# Design review: a nanobody against 2-phospho-L-lactate guanylyltransferase

The starting design is a 126-residue nanobody that sets all three CDR loops against helices and loops of its target, 2-phospho-L-lactate guanylyltransferase from Actinomycetota. All structures and outcomes here are computed predictions, plausible but untested by experiment.

Target sequence: MTHSIAVLIPVKSFADAKHRLAEVMGANERAALARNMAETVIAAAAPLPVTVVCDDQQVADWATGQGAAVVWADQPGLNAAVQCGVTALAAQGVAQVVVAHGDLPRATQLAPCAEFVGVTLVPDRHNDGTPVAVVPAEAGFVFAYGPGSYAKHVAEAERLGLPWRSLRDPDLGHDVDEPDDLEGAGL

Starting design: QVQLVESGGGLVQAGGSLRLSCAVSGRLLGLYIIGWFRQAPGKEREFVAGIYLLFPRTYVADSAKGRFTISRDNAKNSVYLQMDSLKPEDTALYYCAAARFSPDGNLFSWTDYAYWGQGTQVTVSS

A model of the two together, with the target as the first chain:
């Protein structure tokens, strides 16, 4: 029996988005790309409810316009934002949180990620990052986004004694952060 | 920067089907939208269908809605236009074209597409 599942998407300022793409894209293009990718991830969350965690008012206004709830991040950084969002969702009675990055342009369905009771970790195509992580909201799971996060998240699931699985999905594993991510990505 | 080669055109009876292919090559293809356009004699190029190369988004012109489907095959770097329930008024030279992703672009307007194939003829007989 599933009590409640929600999607949490951390989203940074669109105006400052994707600096590593600056050599191939202007600032307005990067902001539009970031917004479009985040909208794709929100659409992929259906029918699950979506909460955006952010620290930028333009992102908060945009998220509300997309029909998402907003949690304001009270500390800087991706890990702090995700911890803040998971804590807020747990306080609302959510049992499982699907944490999905906002830069997954090929995302189509997030709900299947939550079918496993326990921790589900979706690695990127390099087995380095964690574009999607599903955790029990009250498990005290400590997120470690950054280089090597996939392995660190596996270790965290094991430290907590939680059942866990790896879910390999080429579309969910395709995050866009640098120019190489745009080579042949759509074909 | 982007090269496009169409294939799959031909002669078909009304009610029949054809599948057009567009082989796409170039750098940074994730920055591009691929559109199919068609041009009947004496007319402007008309949008038929488009697909983002980076996103799972497609769109189809009202005149083709329900009959045509656009798709892609990442392994073959190809975009396809599946045309079903063809009518004589679908007779045209069909072009594959590429436009760079832009926040302000009009993806239905042929003037926003910088790269074009040579076209493939589709002829639908009654």
């Amino acid at each position: 029996m599933t009590h409640s599942i929600a999607v949490l998407i951390p989203v940074k300022s669109f105006a400052d988005a994707k600096h590593r793409l600056a050599e191939v894209m202007g600032a307005n293009e990067r902001a539009a790309l970031a917004r479009n990718m985040a909208e794709t991830v929100i659409a992929a969350a259906a029918p699950l409810p979506v909460t955006v965690v952010c620290d930028d008012q333009q992102v908060a206004d945009w998220a509300t316009g997309q029909g998402a709830a907003v949690v304001w991040a009270d500390q800087p950084g991706l890990n702090a934002a995700v911890q803040c969002g998971v804590t807020a969702l747990a306080a609302q009675g959510v049992a499982q949180v699907v944490v999905a990055h906002g830069d997954l342009p090929r995302a189509t369905q997030l709900a299947p990620c939550a079918e496993f009771v326990g921790v589900t970790l979706v690695p990127d195509r390099h087995n380095d990052g964690t574009p999607v992580a599903v955790v029990p909201a009250e498990a005290g799971f400590v997120f470690a986004y950054g280089p090597g996060s996939y392995a660190k998240h596996v270790a965290e699931a094991e430290r907590l004694g939680l059942p866990w699985r790896s879910l390999r999905d080429p579309d969910l594993g395709h995050d866009v952060d640098e120019p190489d991510d745009l080579e042949g990505a759509g074909l | 920067q982007v090269q496009l080669v169409e294939s799959g055109g031909g002669l078909v009876q009304a009610g029949g089907s054809l599948r057009l292919s567009c082989a796409v090559s170039g750098r940074l293809l994730g920055l591009y939208i691929i559109g199919w356009f068609r041009q009947a004699p004496g007319k402007e190029r008309e949008f038929v269908a488009g697909i983002y190369l980076l996103f799972p988004r497609t769109y189809v012109a009202d005149s083709a809605k329900g009959r045509f489907t656009i798709s892609r095959d990442n392994a073959k770097n190809s975009v396809y236009l599946q045309m079903d329930s063809l009518k004589p008024e679908d007779t045209a030279l069909y072009y594959c074209a590429a436009a760079r992703f832009s926040p302000d672009g009009n993806l239905f307007s042929w003037t926003d597409y910088a790269y074009w194939g040579q076209g493939t003829q589709v002829t639908v007989s009654s």

Numbering is sequential along each chain, not by an antibody scheme, and all mutations are in the binder.

CDR1 lies along target Leu182 and Glu183, with backbone hydrogen bonds from Leu28, Leu29 and Gly30 and a salt bridge from Arg27. In CDR2, Leu54 and Phe55 cover a mostly nonpolar patch around target Pro105, while Arg57 hydrogen-bonds to target Asn36 and Thr40. In CDR3, Arg100 pairs with target Glu29, and Phe101 and Pro103 rest on the helix around target Ala32. Each mutant is compared with its parent, the best design so far.

## 1. p.Phe55Val

Binder Phe55 lies against target Leu33, Asn36, Met37 and Pro105. In short, the prediction for p.Phe55Val is far worse, and the parent stays. The model cannot place this mutant reliably, so there are no contacts to read. Valine is probably too short to span the patch the ring covers.

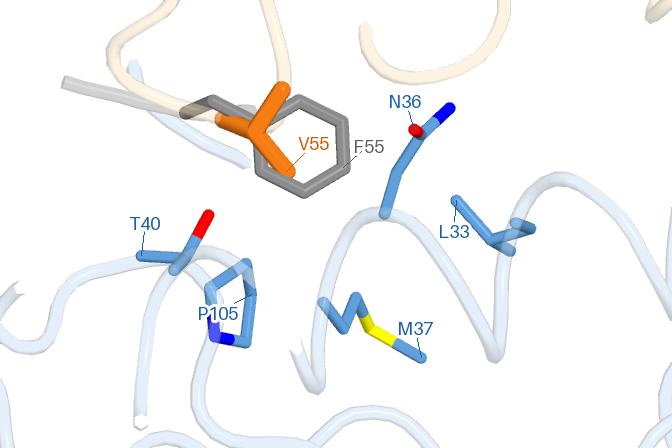
Binder p.Phe55Val, with the old side chain gray, the new one orange, and target Leu33, Asn36, Met37 and Pro105 blue. The close-ups each come from a single predicted structure, whose polar contacts are dashed; the discussion ignores those that don't recur across predictions.

## 2. p.Leu54Ile

Binder Leu54 touches target Pro105 and Leu182. The computed verdict on p.Leu54Ile is detrimental, so leucine remains. Ile54 keeps the contact with target Pro105 but loses Leu182. The side chains are isomers, which suggests that shape matters: isoleucine branches nearer the backbone.

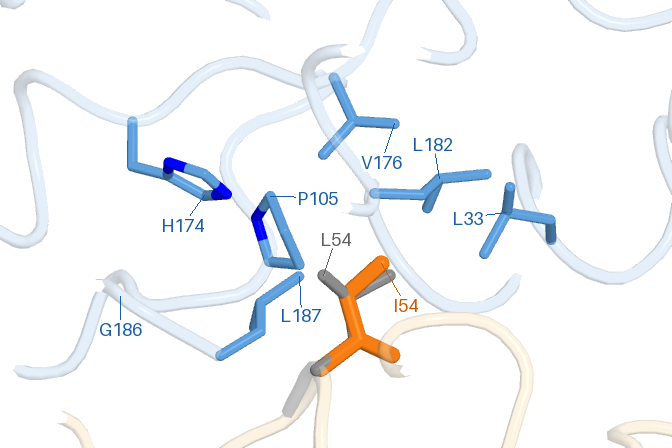
Binder p.Leu54Ile among target Leu33, Pro105, Val176 and Leu182.

## 3. p.Gly30Leu and p.Pro56Val

Binder Gly30 makes a backbone hydrogen bond with target Leu182, and binder Pro56 rests on target Thr40 and Thr108. Together, p.Gly30Leu and p.Pro56Val appear beneficial to predicted binding, and this mutant becomes the parent.

Leu30 keeps the hydrogen bond and adds packing against target Leu182, Glu183 and Gly184, while Val56 meets target Arg106 and Thr108. Elsewhere, the backbone of binder Leu53 bonds to target Arg106, binder Leu54 reaches target Val176, and binder Asn77 bonds to the backbone of target Ala185. The added packing and hydrogen bonding may explain the gain, but this mutant cannot assign it to either mutation.

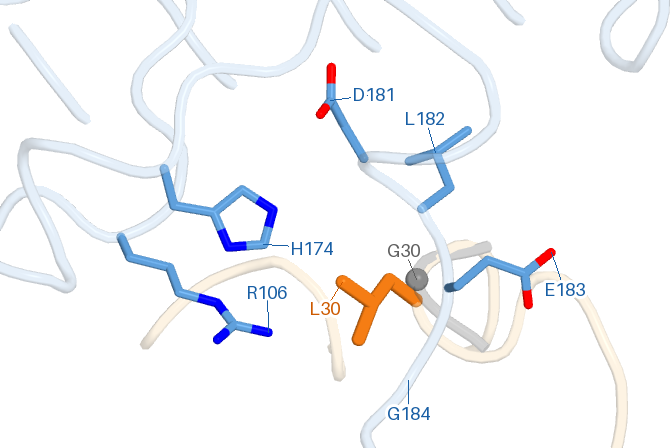
Binder p.Gly30Leu beside target Leu182, Glu183 and Gly184.

## 4. p.Leu54Phe

Binder Leu54 now contacts target Pro105, Val176 and Leu182, and its backbone bonds to target Arg106. Summed up briefly, p.Leu54Phe is predicted to be much worse, and it is dropped. No dependable pose emerges. The larger, rigid ring may be hard to accommodate without disturbing its neighbours.

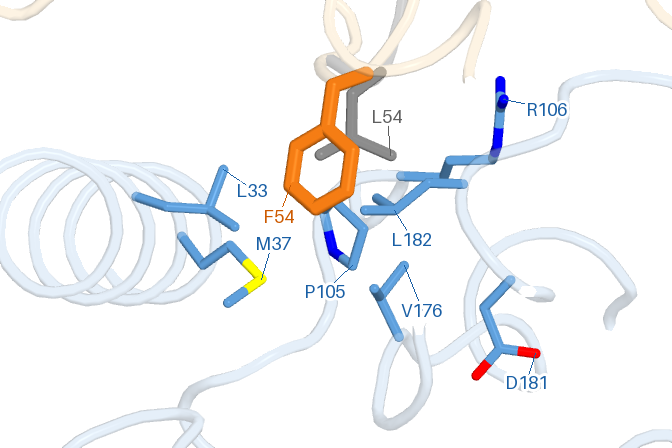
Binder p.Leu54Phe with target Leu33, Met37, Pro105, Val176 and Leu182.

## 5. p.Leu54Arg

The mutation p.Leu54Arg puts a charge where leucine meets target Pro105, Val176 and Leu182. The model's verdict is strongly detrimental, and the parent stands. This mutant has no trustworthy placement on the target. A likely cause is the cost of burying a long, charged side chain among nonpolar groups.

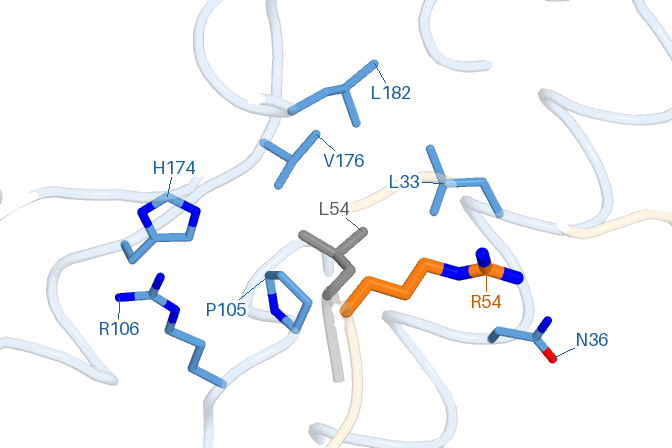
Binder p.Leu54Arg near target Pro105, Arg106, Val176 and Leu182.

## 6. p.Leu28Thr

In this parent, binder Leu28 touches target Val24 and bonds through its backbone to target Glu183. The mutation p.Leu28Thr appears detrimental to modelled binding and is not kept. Thr28 preserves these interactions and also meets target Leu182, so the contacts do not explain the loss. A small polar side chain may simply bury less hydrophobic surface.

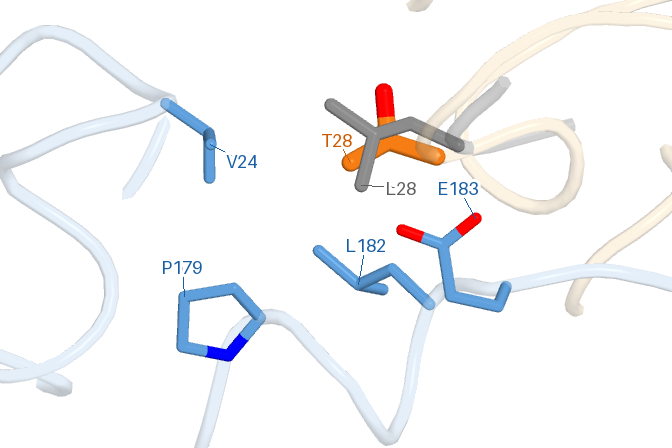
Binder p.Leu28Thr with target Val24, Pro179, Leu182 and Glu183.

## 7. p.Leu54Trp

With p.Leu54Trp, the largest side chain replaces the leucine lying against target Pro105, Val176 and Leu182. The prediction comes down to two words, far worse, and Leu54 stays. The model finds no convincing arrangement of the complex, plausibly because the indole is too bulky for this space.

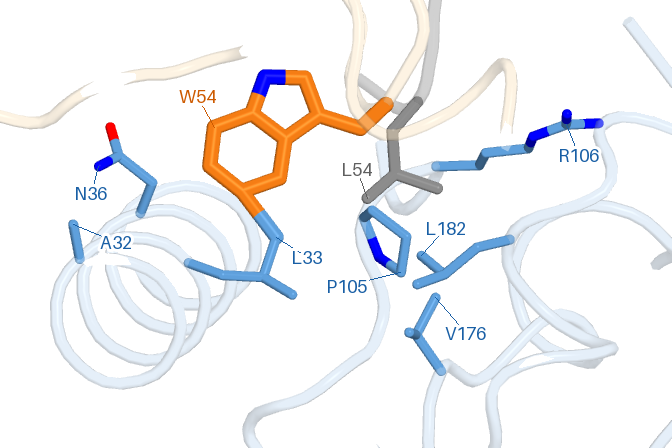
Binder p.Leu54Trp among target Leu33, Asn36, Pro105, Val176 and Leu182.

## 8. p.Phe101Trp

Binder Phe101 rests on target Ala32, Leu33 and Asn36. The computed verdict on p.Phe101Trp is beneficial, making this mutant the parent. Trp101 retains target Ala32 and Leu33 and trades Asn36 for Met25, while binder Leu54 loses touch with target Val176. The broader ring probably helps by extending nonpolar packing from the helix to the adjoining loop.

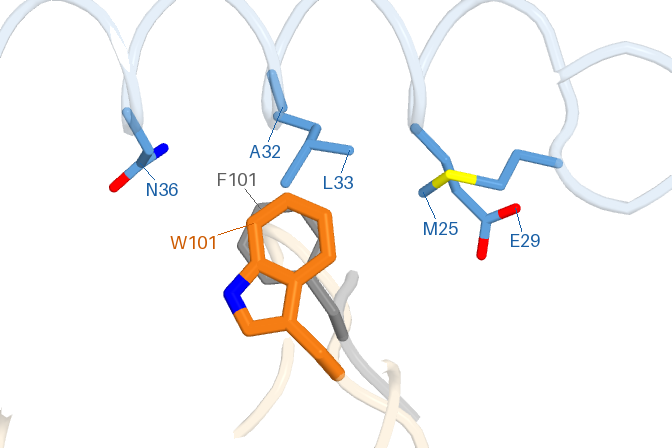
Binder p.Phe101Trp beside target Met25, Ala32, Leu33 and Asn36.

## 9. p.Arg27Lys

Binder Arg27 forms a salt bridge with target Glu183. The charge-preserving p.Arg27Lys appears inconsequential for predicted binding, and the parent keeps arginine. Lys27 only grazes the glutamate. The bridge may therefore contribute little, as is common where water competes for the charges.

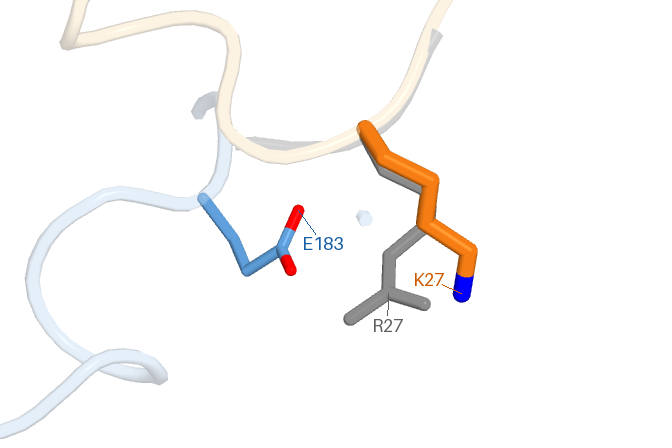
Binder p.Arg27Lys near target Glu183.

## 10. p.Leu30Gly

Binder Leu30 lies along target Leu182, Glu183 and Gly184, and p.Leu30Gly restores the starting residue while leaving binder Val56 in place. In a word, the prediction is worse, so Leu30 stays.

Gly30 keeps the backbone bond to target Leu182 but loses the packing, although binder Leu28 gains contact with target Glu183. This reversion isolates position 30 and suggests that the surface covered by leucine is useful in its own right.

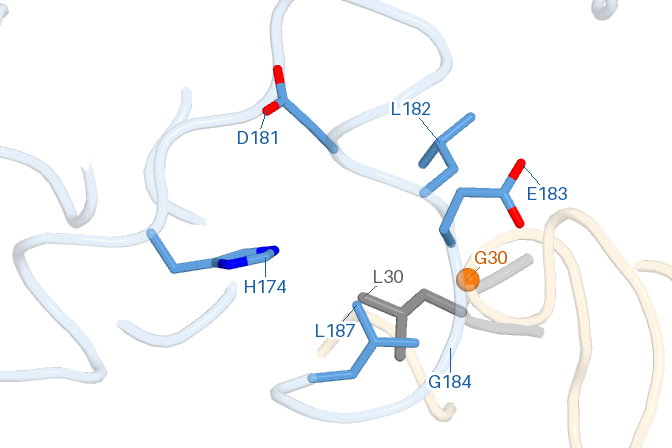
Binder p.Leu30Gly with target Leu182, Glu183 and Gly184.

## 11. p.Leu54Ile

The mutation p.Leu54Ile recurs in the parent carrying Trp101, where binder Leu54 touches target Pro105 and Leu182 and bonds by its backbone to target Arg106. The modelled verdict is detrimental, and the parent is unchanged. Ile54 meets target Leu33 and Pro105 but loses Leu182 and the Arg106 bond, and binder Phe55 comes off target Leu33. The altered branching seems to redirect the side chain at its neighbour's expense.

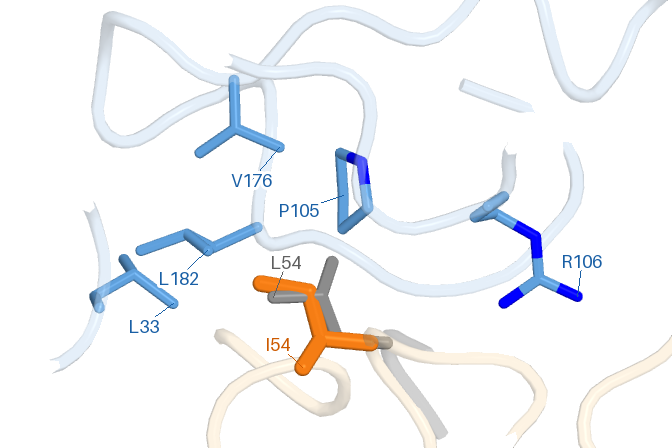
Binder p.Leu54Ile beside target Leu33, Pro105, Arg106 and Leu182.

## 12. p.Phe55Gly

The mutation p.Phe55Gly removes the ring that covers target Leu33, Asn36, Met37 and Pro105. It appears severely detrimental to predicted binding and is discarded. Gly55 scarcely reaches target Pro105, and binder Leu28 loses target Pro179. The patch is probably left unfilled, and glycine's flexibility may also loosen the loop.

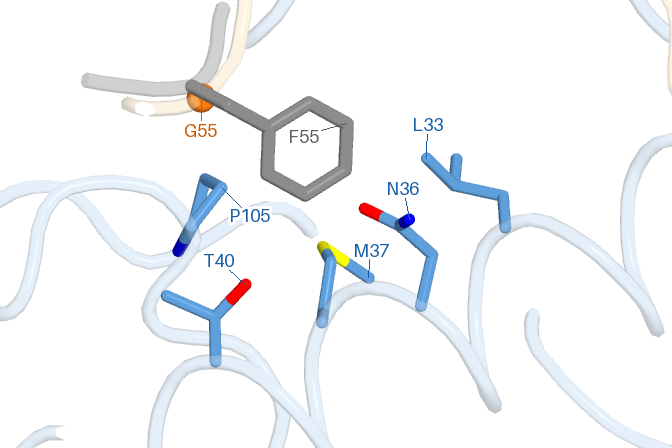
Binder p.Phe55Gly with target Leu33, Asn36, Met37 and Pro105.

## 13. p.Leu28Phe and p.Leu54Phe

Binder Leu28 packs against target Val24 and Pro179, and binder Leu54 against target Pro105 and Leu182. One word sums up the prediction for p.Leu28Phe with p.Leu54Phe: worse. The parent stays.

Phe28 adds packing with target Leu182 and Glu183. Phe54 adds target Leu33, Met37 and Val176 but loses its backbone bond to target Arg106, and binder Phe55 loses target Leu33. Crowding in CDR2 could outweigh the added contacts, in keeping with mutant 4, though this pair alone cannot separate the effects.

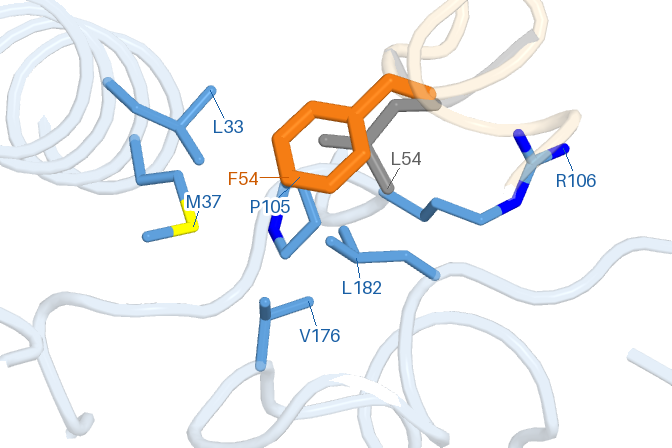
Binder p.Leu54Phe among target Leu33, Met37, Pro105, Val176 and Leu182.

## 14. p.Gly26Gln

Binder Gly26, at the start of CDR1, has no lasting contact with the target. The computed verdict on p.Gly26Gln is heavily detrimental, so glycine remains.

Gln26 makes no stable contact either. However, binder Arg27 loses its salt bridge to target Glu183 and binder Leu28 leaves target Val24 and Pro179, while binder Asn77 picks up target Leu187. Glycine allows backbone angles that other residues resist, so replacing it may reshape the loop.

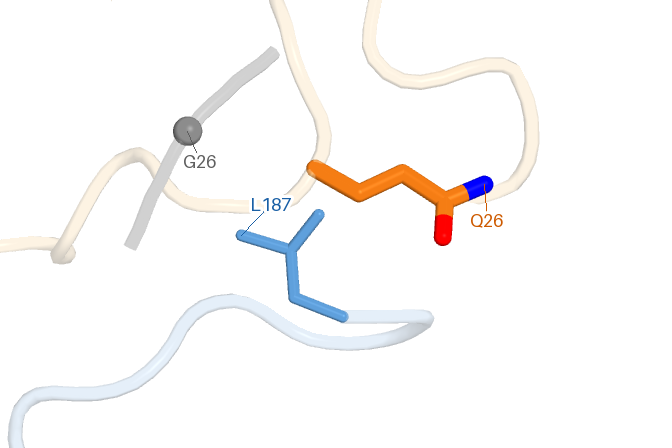
Binder p.Gly26Gln, with the old binder laid onto the new pose and target Leu187 drawn.

## 15. p.Leu28Phe

Here p.Leu28Phe comes alone, replacing the leucine that touches target Val24 and Pro179 and bonds by its backbone to target Glu183. It appears beneficial to modelled binding, and the mutant becomes the parent.

Phe28 keeps those interactions, and both it and binder Arg27 now pack against target Glu183. The ring likely covers this surface more fully than leucine or threonine does. The result also points to Phe54 as the liability in mutant 13.

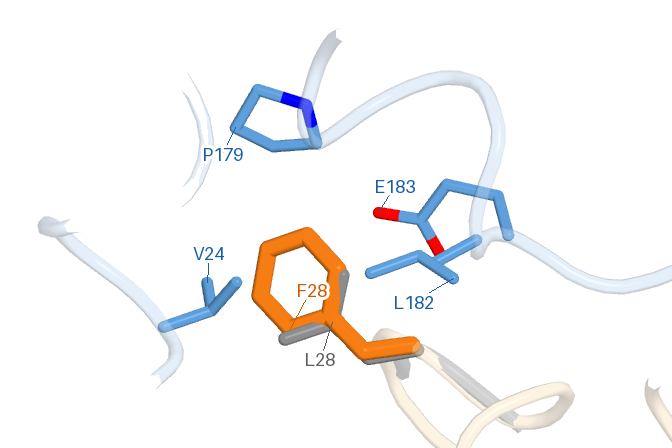
Binder p.Leu28Phe beside target Val24, Pro179, Leu182 and Glu183.

## 16. p.Val56Trp

Binder Val56 sits against target Arg106 and Thr108. Put in a word, p.Val56Trp is predicted to be worse, and valine is retained. Trp56 keeps target Arg106, loses Thr108, and both touches and hydrogen-bonds to target Asp171. The contacts give no clear explanation, though the new bond may not repay the lost packing and the cost of stripping water from aspartate.

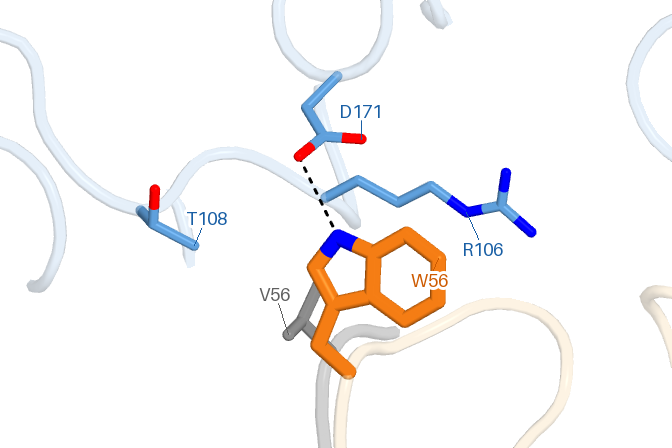
Binder p.Val56Trp with target Arg106, Thr108 and Asp171.

## 17. p.Phe28Thr and p.Leu30Gly

Binder Phe28 covers target Val24, Pro179 and Glu183, and binder Leu30 covers target Leu182 through Gly184. The model's verdict on p.Phe28Thr with p.Leu30Gly is strongly detrimental, and neither is carried forward.

Both positions keep their backbone hydrogen bonds but lose their packing, and binder Arg27 no longer packs against target Glu183. Binder Leu54 gains target Val176 and binder Arg57 bonds to target Thr40, evidently without making up the difference. CDR1 seems to need side-chain packing as well as backbone pairing.

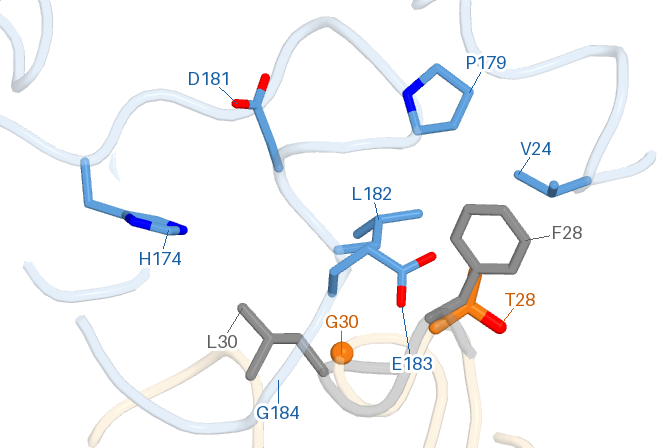
Binder p.Phe28Thr and p.Leu30Gly with target Val24, Pro179, Leu182, Glu183 and Gly184.

## 18. p.Phe55Tyr

The mutation p.Phe55Tyr adds a hydroxyl to the ring lying against target Leu33, Asn36, Met37 and Pro105. It appears detrimental to predicted binding, and the parent stands. Tyr55 holds only target Pro105, and binder Leu54 loses target Leu182. The polar tip probably fits poorly in this largely hydrophobic patch and shifts the ring off the helix.

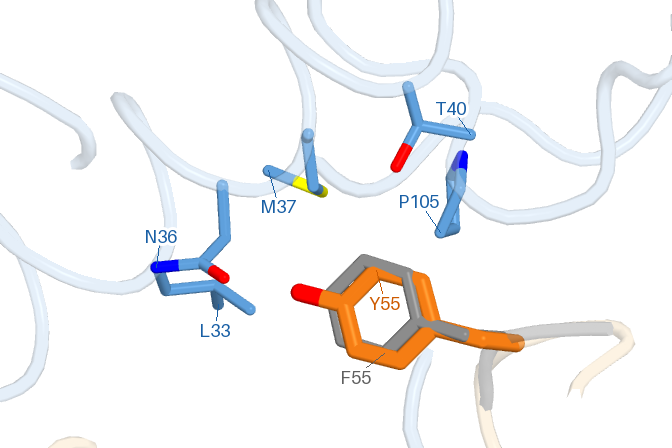
Binder p.Phe55Tyr near target Leu33, Asn36, Met37 and Pro105.

## The final design

The best design overall is mutant 15, which carries p.Leu28Phe, p.Gly30Leu, p.Pro56Val and p.Phe101Trp. It is predicted to be far better than the starting design, and its interface is modelled with confidence.

Final sequence: QVQLVESGGGLVQAGGSLRLSCAVSGRFLLLYIIGWFRQAPGKEREFVAGIYLLFVRTYVADSAKGRFTISRDNAKNSVYLQMDSLKPEDTALYYCAAARWSPDGNLFSWTDYAYWGQGTQVTVSS

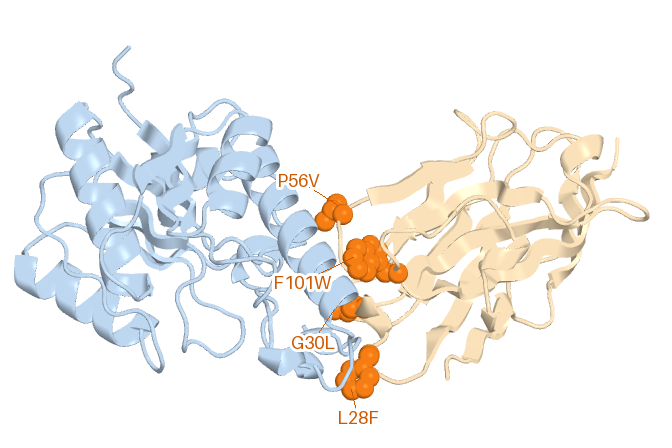
The whole final complex, with the target pale blue, the binder pale orange, and side chains that differ from the start as orange spheres.

## What this target wants from a binder

The predictions favor hydrophobic side chains fitted to each site. In CDR1, they favor backbone hydrogen bonds to target Leu182 and Glu183, supported by phenylalanine at binder position 28, over target Val24 and Pro179, and leucine at binder position 30. Binder Gly26 is best left alone, probably for the loop's shape, while position 27 accepts arginine or lysine.

In CDR2, binder Leu54 and Phe55 outperform every replacement tried. The leucine bridges target Pro105 and Leu182, and the ring links target Pro105 to the helix bearing Leu33 and Met37. At binder position 56, valine is favored over tryptophan, though it is never compared with proline in isolation. In CDR3, the model prefers tryptophan at position 101, spanning target Met25, Ala32, Leu33 and, in the final complex, Asn36. Binder Leu31 still packs against target Met25 and Leu182, and binder Arg100 still pairs with target Glu29, but no mutant tests them.

The changes to avoid in the binder, on these predictions, are extra bulk, positive charge or branching near the backbone at 54, a small or hydroxyl-bearing residue at 55, and smaller side chains at 28 and 30. Added contacts are no guarantee of improvement, and they seem most useful when the neighbouring residues stay seated.